# Nanobody substitutions against a DUF559 domain-containing protein

The target is a DUF559 domain-containing protein: MTTQVASNLHVPDWWLGSLPEWLVYRELARLGKRDGEHFTYQSPLMGGRIQRGGVIIDFLFYDPPDLAINVQGVYWHYGLGPEVIARDRIARAQLAGQGLTLIFIDEDDLMRNPRHYVEEALQYRDHSQMQE

The starting nanobody, numbered sequentially, is: EVQLVESGGGLVQPGGSLRLSCAASGSIDYILTMAWYRQAPGKGRELVAGIYGSGRTGYADSVKGRFTISRDNAKNTLYLQMNSLRPEDTAVYYCAFLILDSAPSYTYDYWGQGTLVTVSS

Predicted starting complex, target first:
Amino acid sequence: MTTQVASNLHVPDWWLGSLPEWLVYRELARLGKRDGEHFTYQSPLMGGRIQRGGVIIDFLFYDPPDLAINVQGVYWHYGLGPEVIARDRIARAQLAGQGLTLIFIDEDDLMRNPRHYVEEALQYRDHSQMQE
Amino acid sequence: EVQLVESGGGLVQPGGSLRLSCAASGSIDYILTMAWYRQAPGKGRELVAGIYGSGRTGYADSVKGRFTISRDNAKNTLYLQMNSLRPEDTAVYYCAFLILDSAPSYTYDYWGQGTLVTVSS
């Protein structure tokens, strides 16, 4: 029998997704959002993933309405960053045309202050590298 | 404080079935996720199956199609139905609950003591 007090950076040994995704999930729960009621979380271990406009969605919300949140990996400028940023900005614009606001949260921001960036995303504010 | 008690392990022949149970007791405000892990002798602990708050499930590739995770929220009990068992499924099986404590909103991971499953002729 083992009891462990979680911290901002602690990942339970058995979390079924990435560490940044755990931080979002935990903060949503702390803010009273419930998986299956207010949002749906898509884990890699679930097999299928939600796609809208060719974008895989990590967190799809019913409340707040018309919101999707994706966690973005740390970008490094060795030939892949600008192309990925351009592609995701196009996908964000496509989803906005369909009435779905896609908010990105950068992994390193989540590692530093997960509460803040999740709260901002729930208010439709995007602080990621996807902002121009 | 939460305590998890596993049961249902035992010796079974290849191709057989077992059903594991994990009952939680104590004061539980909100369960975030539940999972089964296993640890074979000389190996690290590995995820077997998990279930999210929504009821959505996930499985390790090695057990897909053979194992089914389920829960009874009214009884705070987690189950693992294991079918078509193979010798490589031999391990100590652990349940784990991730719980949100409403005051002061900390999360805790609780683990059971483990139950041994042996698949052998």

All structures and changes in binding described here are computed predictions, not measurements.

## CDR1 and CDR3 at the target helix

What do Leu32Arg and Leu100Arg do? The nanobody is predicted to bind worse. Its leucines cover the target helix, Leu32 at Trp22 and Tyr25, Leu100 at Ala29 and Arg30. Arginines may suit this partly nonpolar, partly positive surface poorly, but the variant cannot be placed reliably.

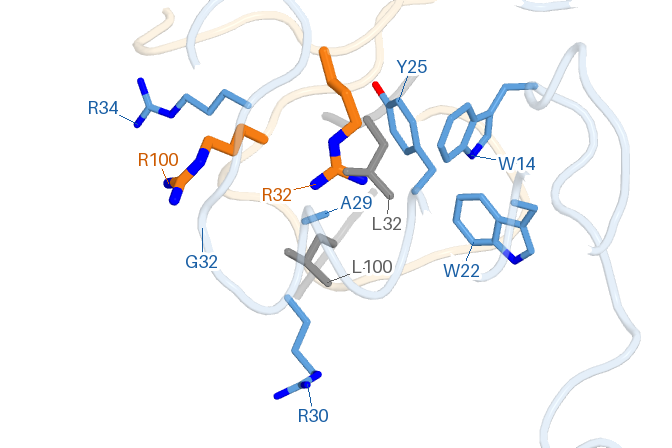
Leu32Arg and Leu100Arg near target Trp22, Tyr25 and Arg30, with old side chains gray, new ones orange and target residues blue. Here and below, any dashes link polar atoms that lie close in one sampled model; the discussion ignores those that don't recur across predictions.

What about Leu100Glu with Thr107Tyr? The modelled interface deteriorates. Binder Thr107 originally rests against target Trp22 and Arg26. Glutamate could in principle pair with target Arg30, but no dependable structure emerges to explain the result.

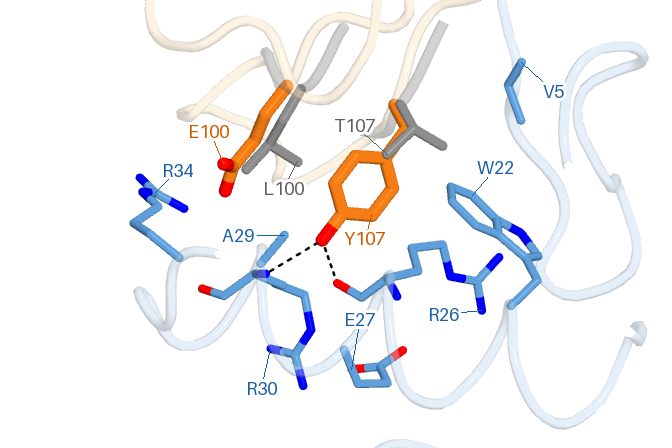
Leu100Glu and Thr107Tyr near target Trp22, Arg26 and Arg30.

How do Leu32Gly and Thr107Leu fare? A weaker binder is expected, and its position is uncertain. Glycine removes the side chain covering target Trp22 and Tyr25, a plausible cost. The starting design remains the parent, on which the next round builds.

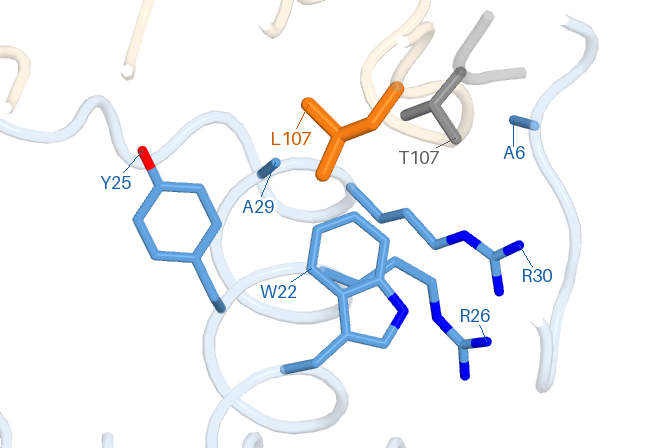
Thr107Leu near target Trp22 and Arg26.

## The target strand and surrounding loops

What follows from Tyr52Leu and Arg56Asn in CDR2? The design is predicted to bind better and becomes the parent. Leu52 keeps the tyrosine's contacts with target Tyr41 and Met46 but gives up others, including hydrogen bonds to Leu16 and Ser43. Binder position 56 trades a hydrogen bond to target Gln42 for one to the strand backbone at Tyr41. Elsewhere, binder Asp109 gains a bond to target His10, so shorter side chains may let the nanobody settle differently.

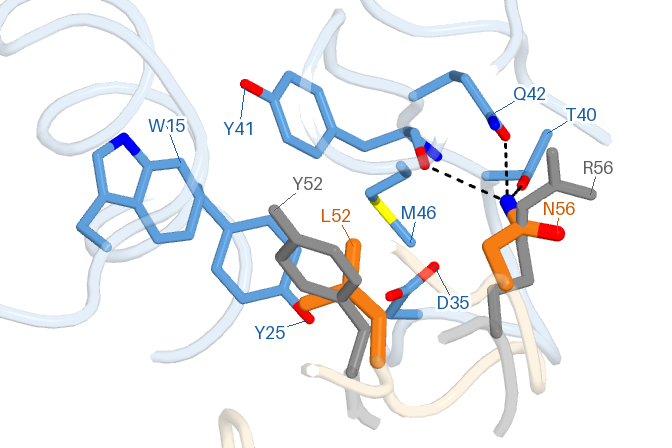
Tyr52Leu and Arg56Asn near target Tyr41, Gln42 and Met46.

How does this parent respond to Tyr30Gly and Asp109Trp? The modelled interface deteriorates sharply, leaving no trustworthy arrangement. In the parent, Tyr30 touches target Ala29 and Arg34 and hydrogen-bonds to the Asp35 backbone. Losing that ring, or the bond to target His10, could be responsible.

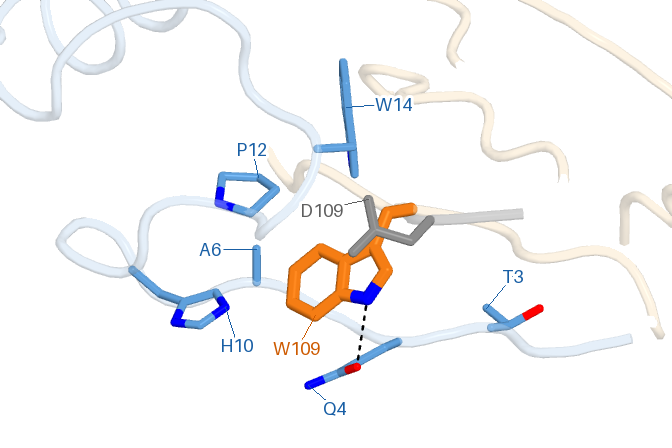
Asp109Trp near target His10, Pro12 and Trp14.

Do Thr33Val and Gly58Asn make a difference? Predicted binding is about the same, and neither is kept. Valine, shaped much like threonine, preserves the contact with target Trp14. Binder Asn58 reaches target Leu16, while binder Asn56 loses touch with target Met46.

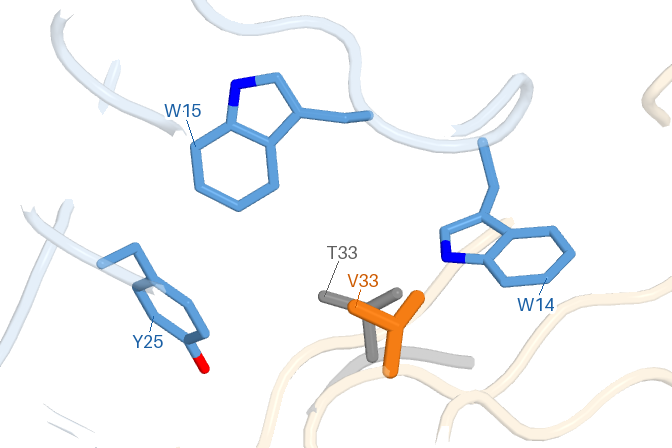
Thr33Val near target Trp14, Trp15 and Tyr25.

What happens with Tyr30Thr and Ser54Lys? The variant is expected to be a much weaker binder. It lacks both the ring lying against target Arg34 and the serine hydroxyl bonded to target Asp35. Whether lysine reaches that aspartate is unclear, since the complex is too uncertain.

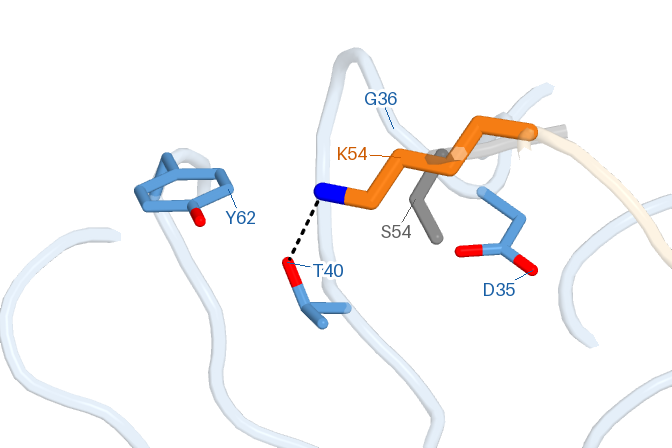
Ser54Lys near target Asp35, Gly36 and Thr40.

And Met34Phe with Gly53Asn? The modelled interface is roughly as good as before, so the parent stays. Neither side chain at binder position 34 holds a contact with the target. Binder Asn53 leans on target Asp35 where glycine makes a backbone hydrogen bond, and the bond to target His10 disappears.

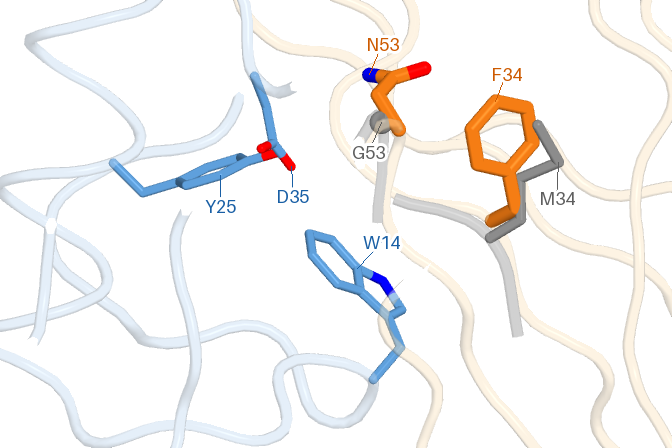
Met34Phe and Gly53Asn with target Trp14, Tyr25 and Asp35.

Where do Ser54Gly and Gly58Trp lead? The modelled interface improves, and both are carried forward. Binder Gly58 only grazes target Leu45 and Met46, whereas tryptophan lies against Trp14, Leu16 and Met46. Binder Gly54 still bonds to target Asp35, now through its backbone. Burying the nonpolar patch probably helps, though the substitutions are not tested separately.

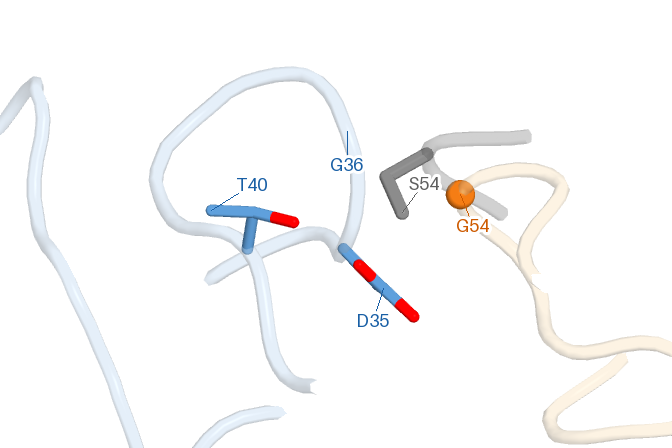
Ser54Gly near target Asp35, Gly36 and Thr40.

## The polar contacts and aromatic surface

What is the effect of Gly54Tyr and Ser105Ile? The design is predicted to bind far worse. Binder Tyr54 touches target Gly36 in place of the hydrogen bond to Asp35. Binder Ile105 still meets target Arg30, but without serine's backbone hydrogen bond, and binder Gly53 loses its bond to target Tyr25. The added bulk may displace both binder loops.

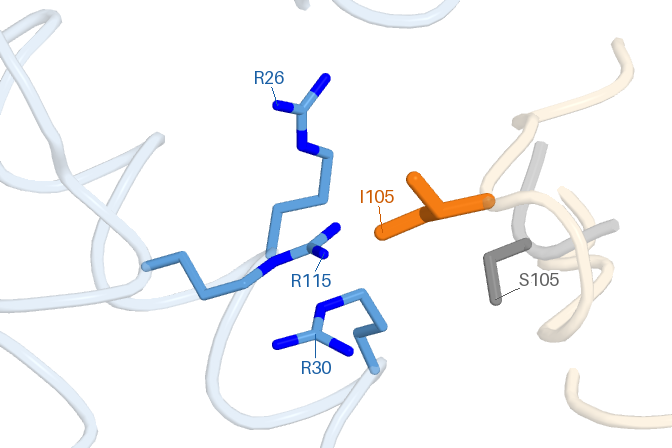
Ser105Ile near target Arg26, Arg30 and Arg115.

How do Tyr30Ser and Asp109Tyr compare with the parent? A much weaker binder is expected, with no settled placement. Serine probably cannot cover target Ala29 and Arg34 as tyrosine does, and target His10 loses its aspartate partner.

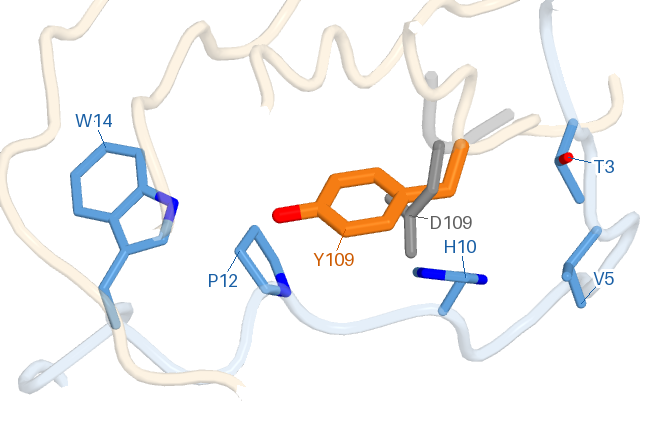
Asp109Tyr near target His10, Pro12 and Trp14.

What comes of Leu52Trp and Ala96Val? The modelled interface deteriorates. Binder position 52 gains target Leu16 but loses Tyr41, while valine touches target Trp14 just as alanine does. Despite added contacts elsewhere, binder Gly53 loses its bond to target Tyr25, suggesting that the larger ring shifts CDR2.

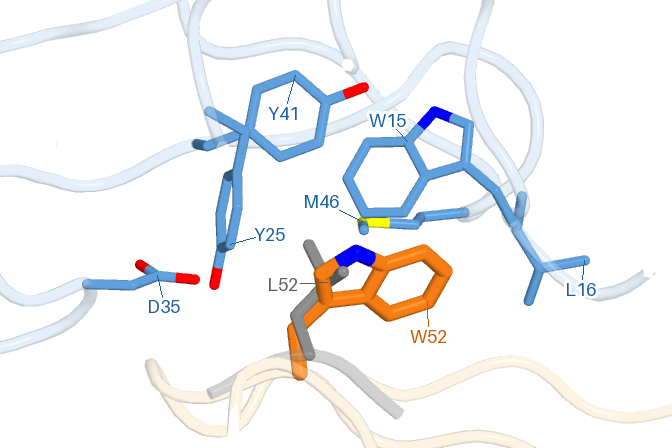
Leu52Trp near target Trp15, Leu16, Tyr25 and Tyr41.

What if Gly54Arg is paired with Asp109His? Predicted binding is far worse, and the new contacts cannot be assigned. The parent's residues hydrogen-bond to target Asp35 and His10, respectively, and larger replacements may disturb either link.

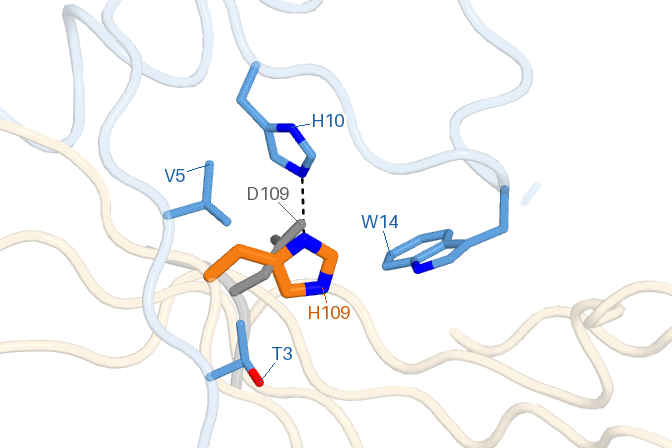
Asp109His near target His10 and Trp14.

How does the nanobody take Leu32Phe and Leu98Val? It is expected to be a weaker binder. Its Phe32 extends beyond target Trp22 and Tyr25 to Arg26 and Ala29, but loses leucine's backbone bond to Tyr25. Its shorter Val98 keeps target Pro12 and lets go of Trp14 and Trp22, possibly leaving a gap.

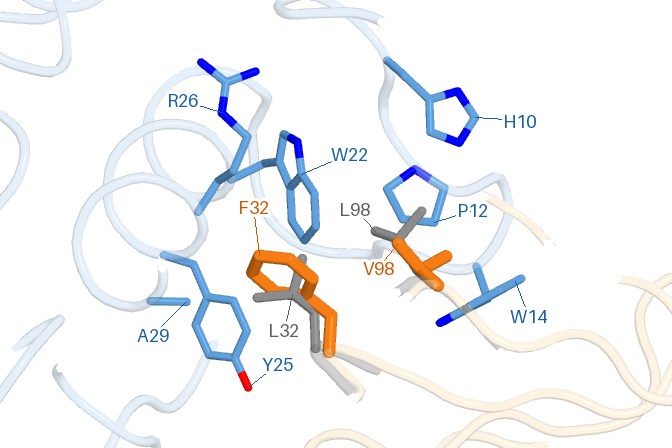
Leu32Phe and Leu98Val near target Pro12, Trp14, Trp22 and Tyr25.

## CDR1 and CDR2 along the target's loop and strand

What do Leu52Tyr and Asn56Tyr bring? The modelled interface deteriorates greatly, and no reliable geometry remains. In the parent, Leu52 sits among target Trp15, Tyr25, Tyr41 and Met46, and Asn56 bonds to the strand backbone. Two rings may crowd this area, although the starting nanobody accommodates Tyr52.

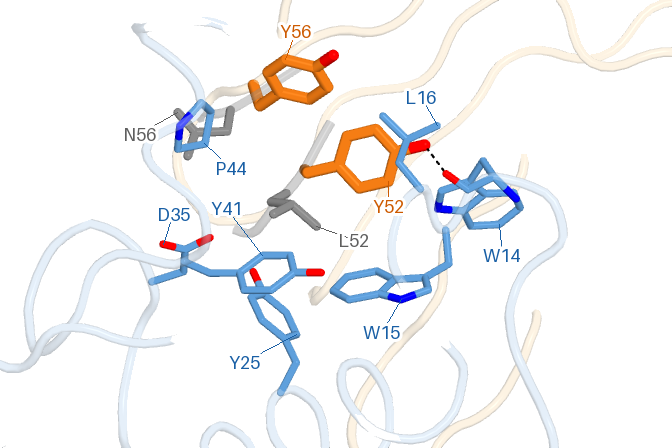
Leu52Tyr and Asn56Tyr near target Trp15, Tyr25 and Tyr41.

How do Tyr30Asp and Asn56Ile turn out? The design is predicted to bind much worse. Binder Asp30 forms a salt bridge with target Arg34 but no longer covers Ala29. Binder Ile56 touches target Tyr41, Gln42 and Met46 without asparagine's hydrogen bond. The new charge pair apparently does not repay these losses.

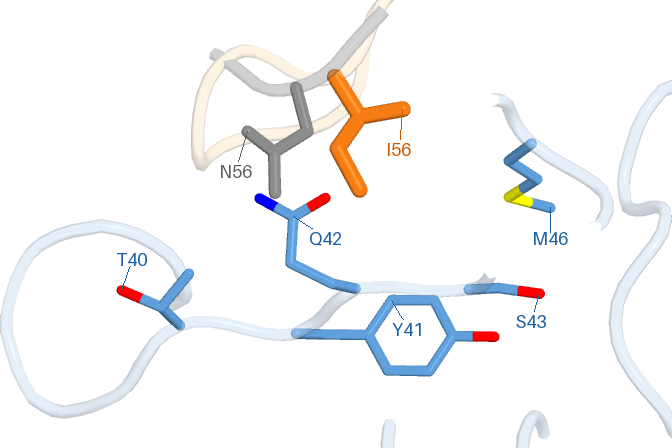
Asn56Ile near target Tyr41, Gln42 and Met46.

What about Tyr30Glu with Gly53Lys? A far weaker binder is expected, with its orientation unresolved. The ring against target Ala29 and Arg34 is gone, and lysine may not fit where the glycine backbone bonds to target Tyr25.

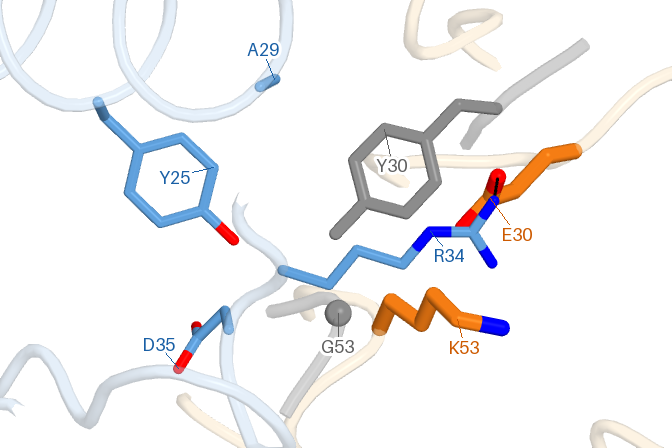
Tyr30Glu and Gly53Lys near target Tyr25, Ala29, Arg34 and Asp35.

## CDR3 beside the target tryptophans

What results from Leu98His and Ser105Gly? The design is predicted to bind far better, and both substitutions are kept. Like leucine, binder His98 contacts target Pro12, Trp14 and Trp22, and binder Gly105 retains the backbone bond to target Arg30. These contacts alone do not explain the gain. Elsewhere, binder Asp29 forms a salt bridge with target Arg34, and binder Leu32 reaches target Arg26 and Ala29 as binder Leu100 leaves the latter. The nanobody may sit more favorably on the helix.

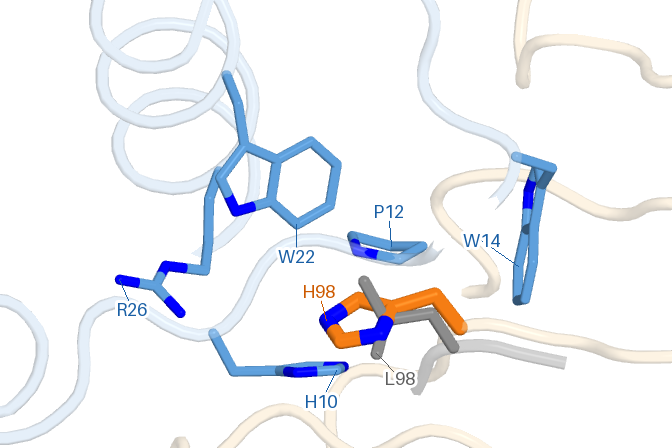
Leu98His near target Pro12, Trp14 and Trp22.

## The whole interface

The best design carries Tyr52Leu, Ser54Gly, Arg56Asn, Gly58Trp, Leu98His and Ser105Gly. It is predicted to bind far better than the start, with a confidently modelled interface.

Its sequence is: EVQLVESGGGLVQPGGSLRLSCAASGSIDYILTMAWYRQAPGKGRELVAGILGGGNTWYADSVKGRFTISRDNAKNTLYLQMNSLRPEDTAVYYCAFHILDSAPGYTYDYWGQGTLVTVSS

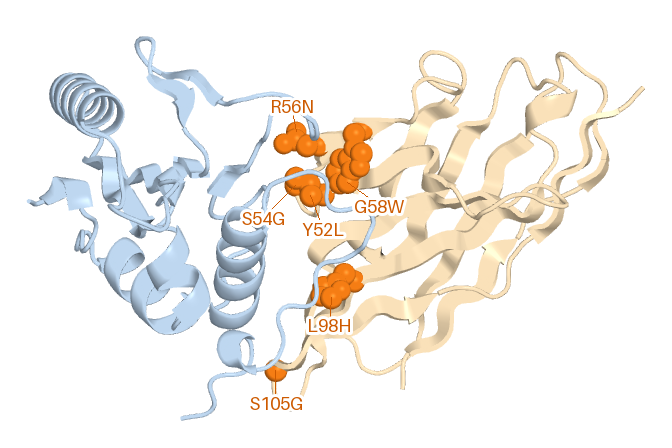
The final complex, with the target pale blue, the binder pale orange and side chains that differ from the start as orange spheres.

The predictions favor a binder that surrounds target Trp14, here with Thr33, Ala35, Tyr37, Leu47, Ala96, a broad aromatic at 58 and a histidine at 98 that also reaches target Trp22. Along the target helix, they favor tyrosine at binder position 30 and leucines at 32 and 100. They also favor leucine at 52, glycines at 54 and 105 that bond through their backbones, and short polar side chains at 56 and 109 for the target's Tyr41 backbone and His10.

They disfavor replacing binder Tyr30, Leu32 or Asp109, adding bulk at 52, 54 or 105, putting charge at 100, shortening 98, or giving up the hydrogen bond at 56. Every round changes two residues, so each of these single-position preferences remains an inference.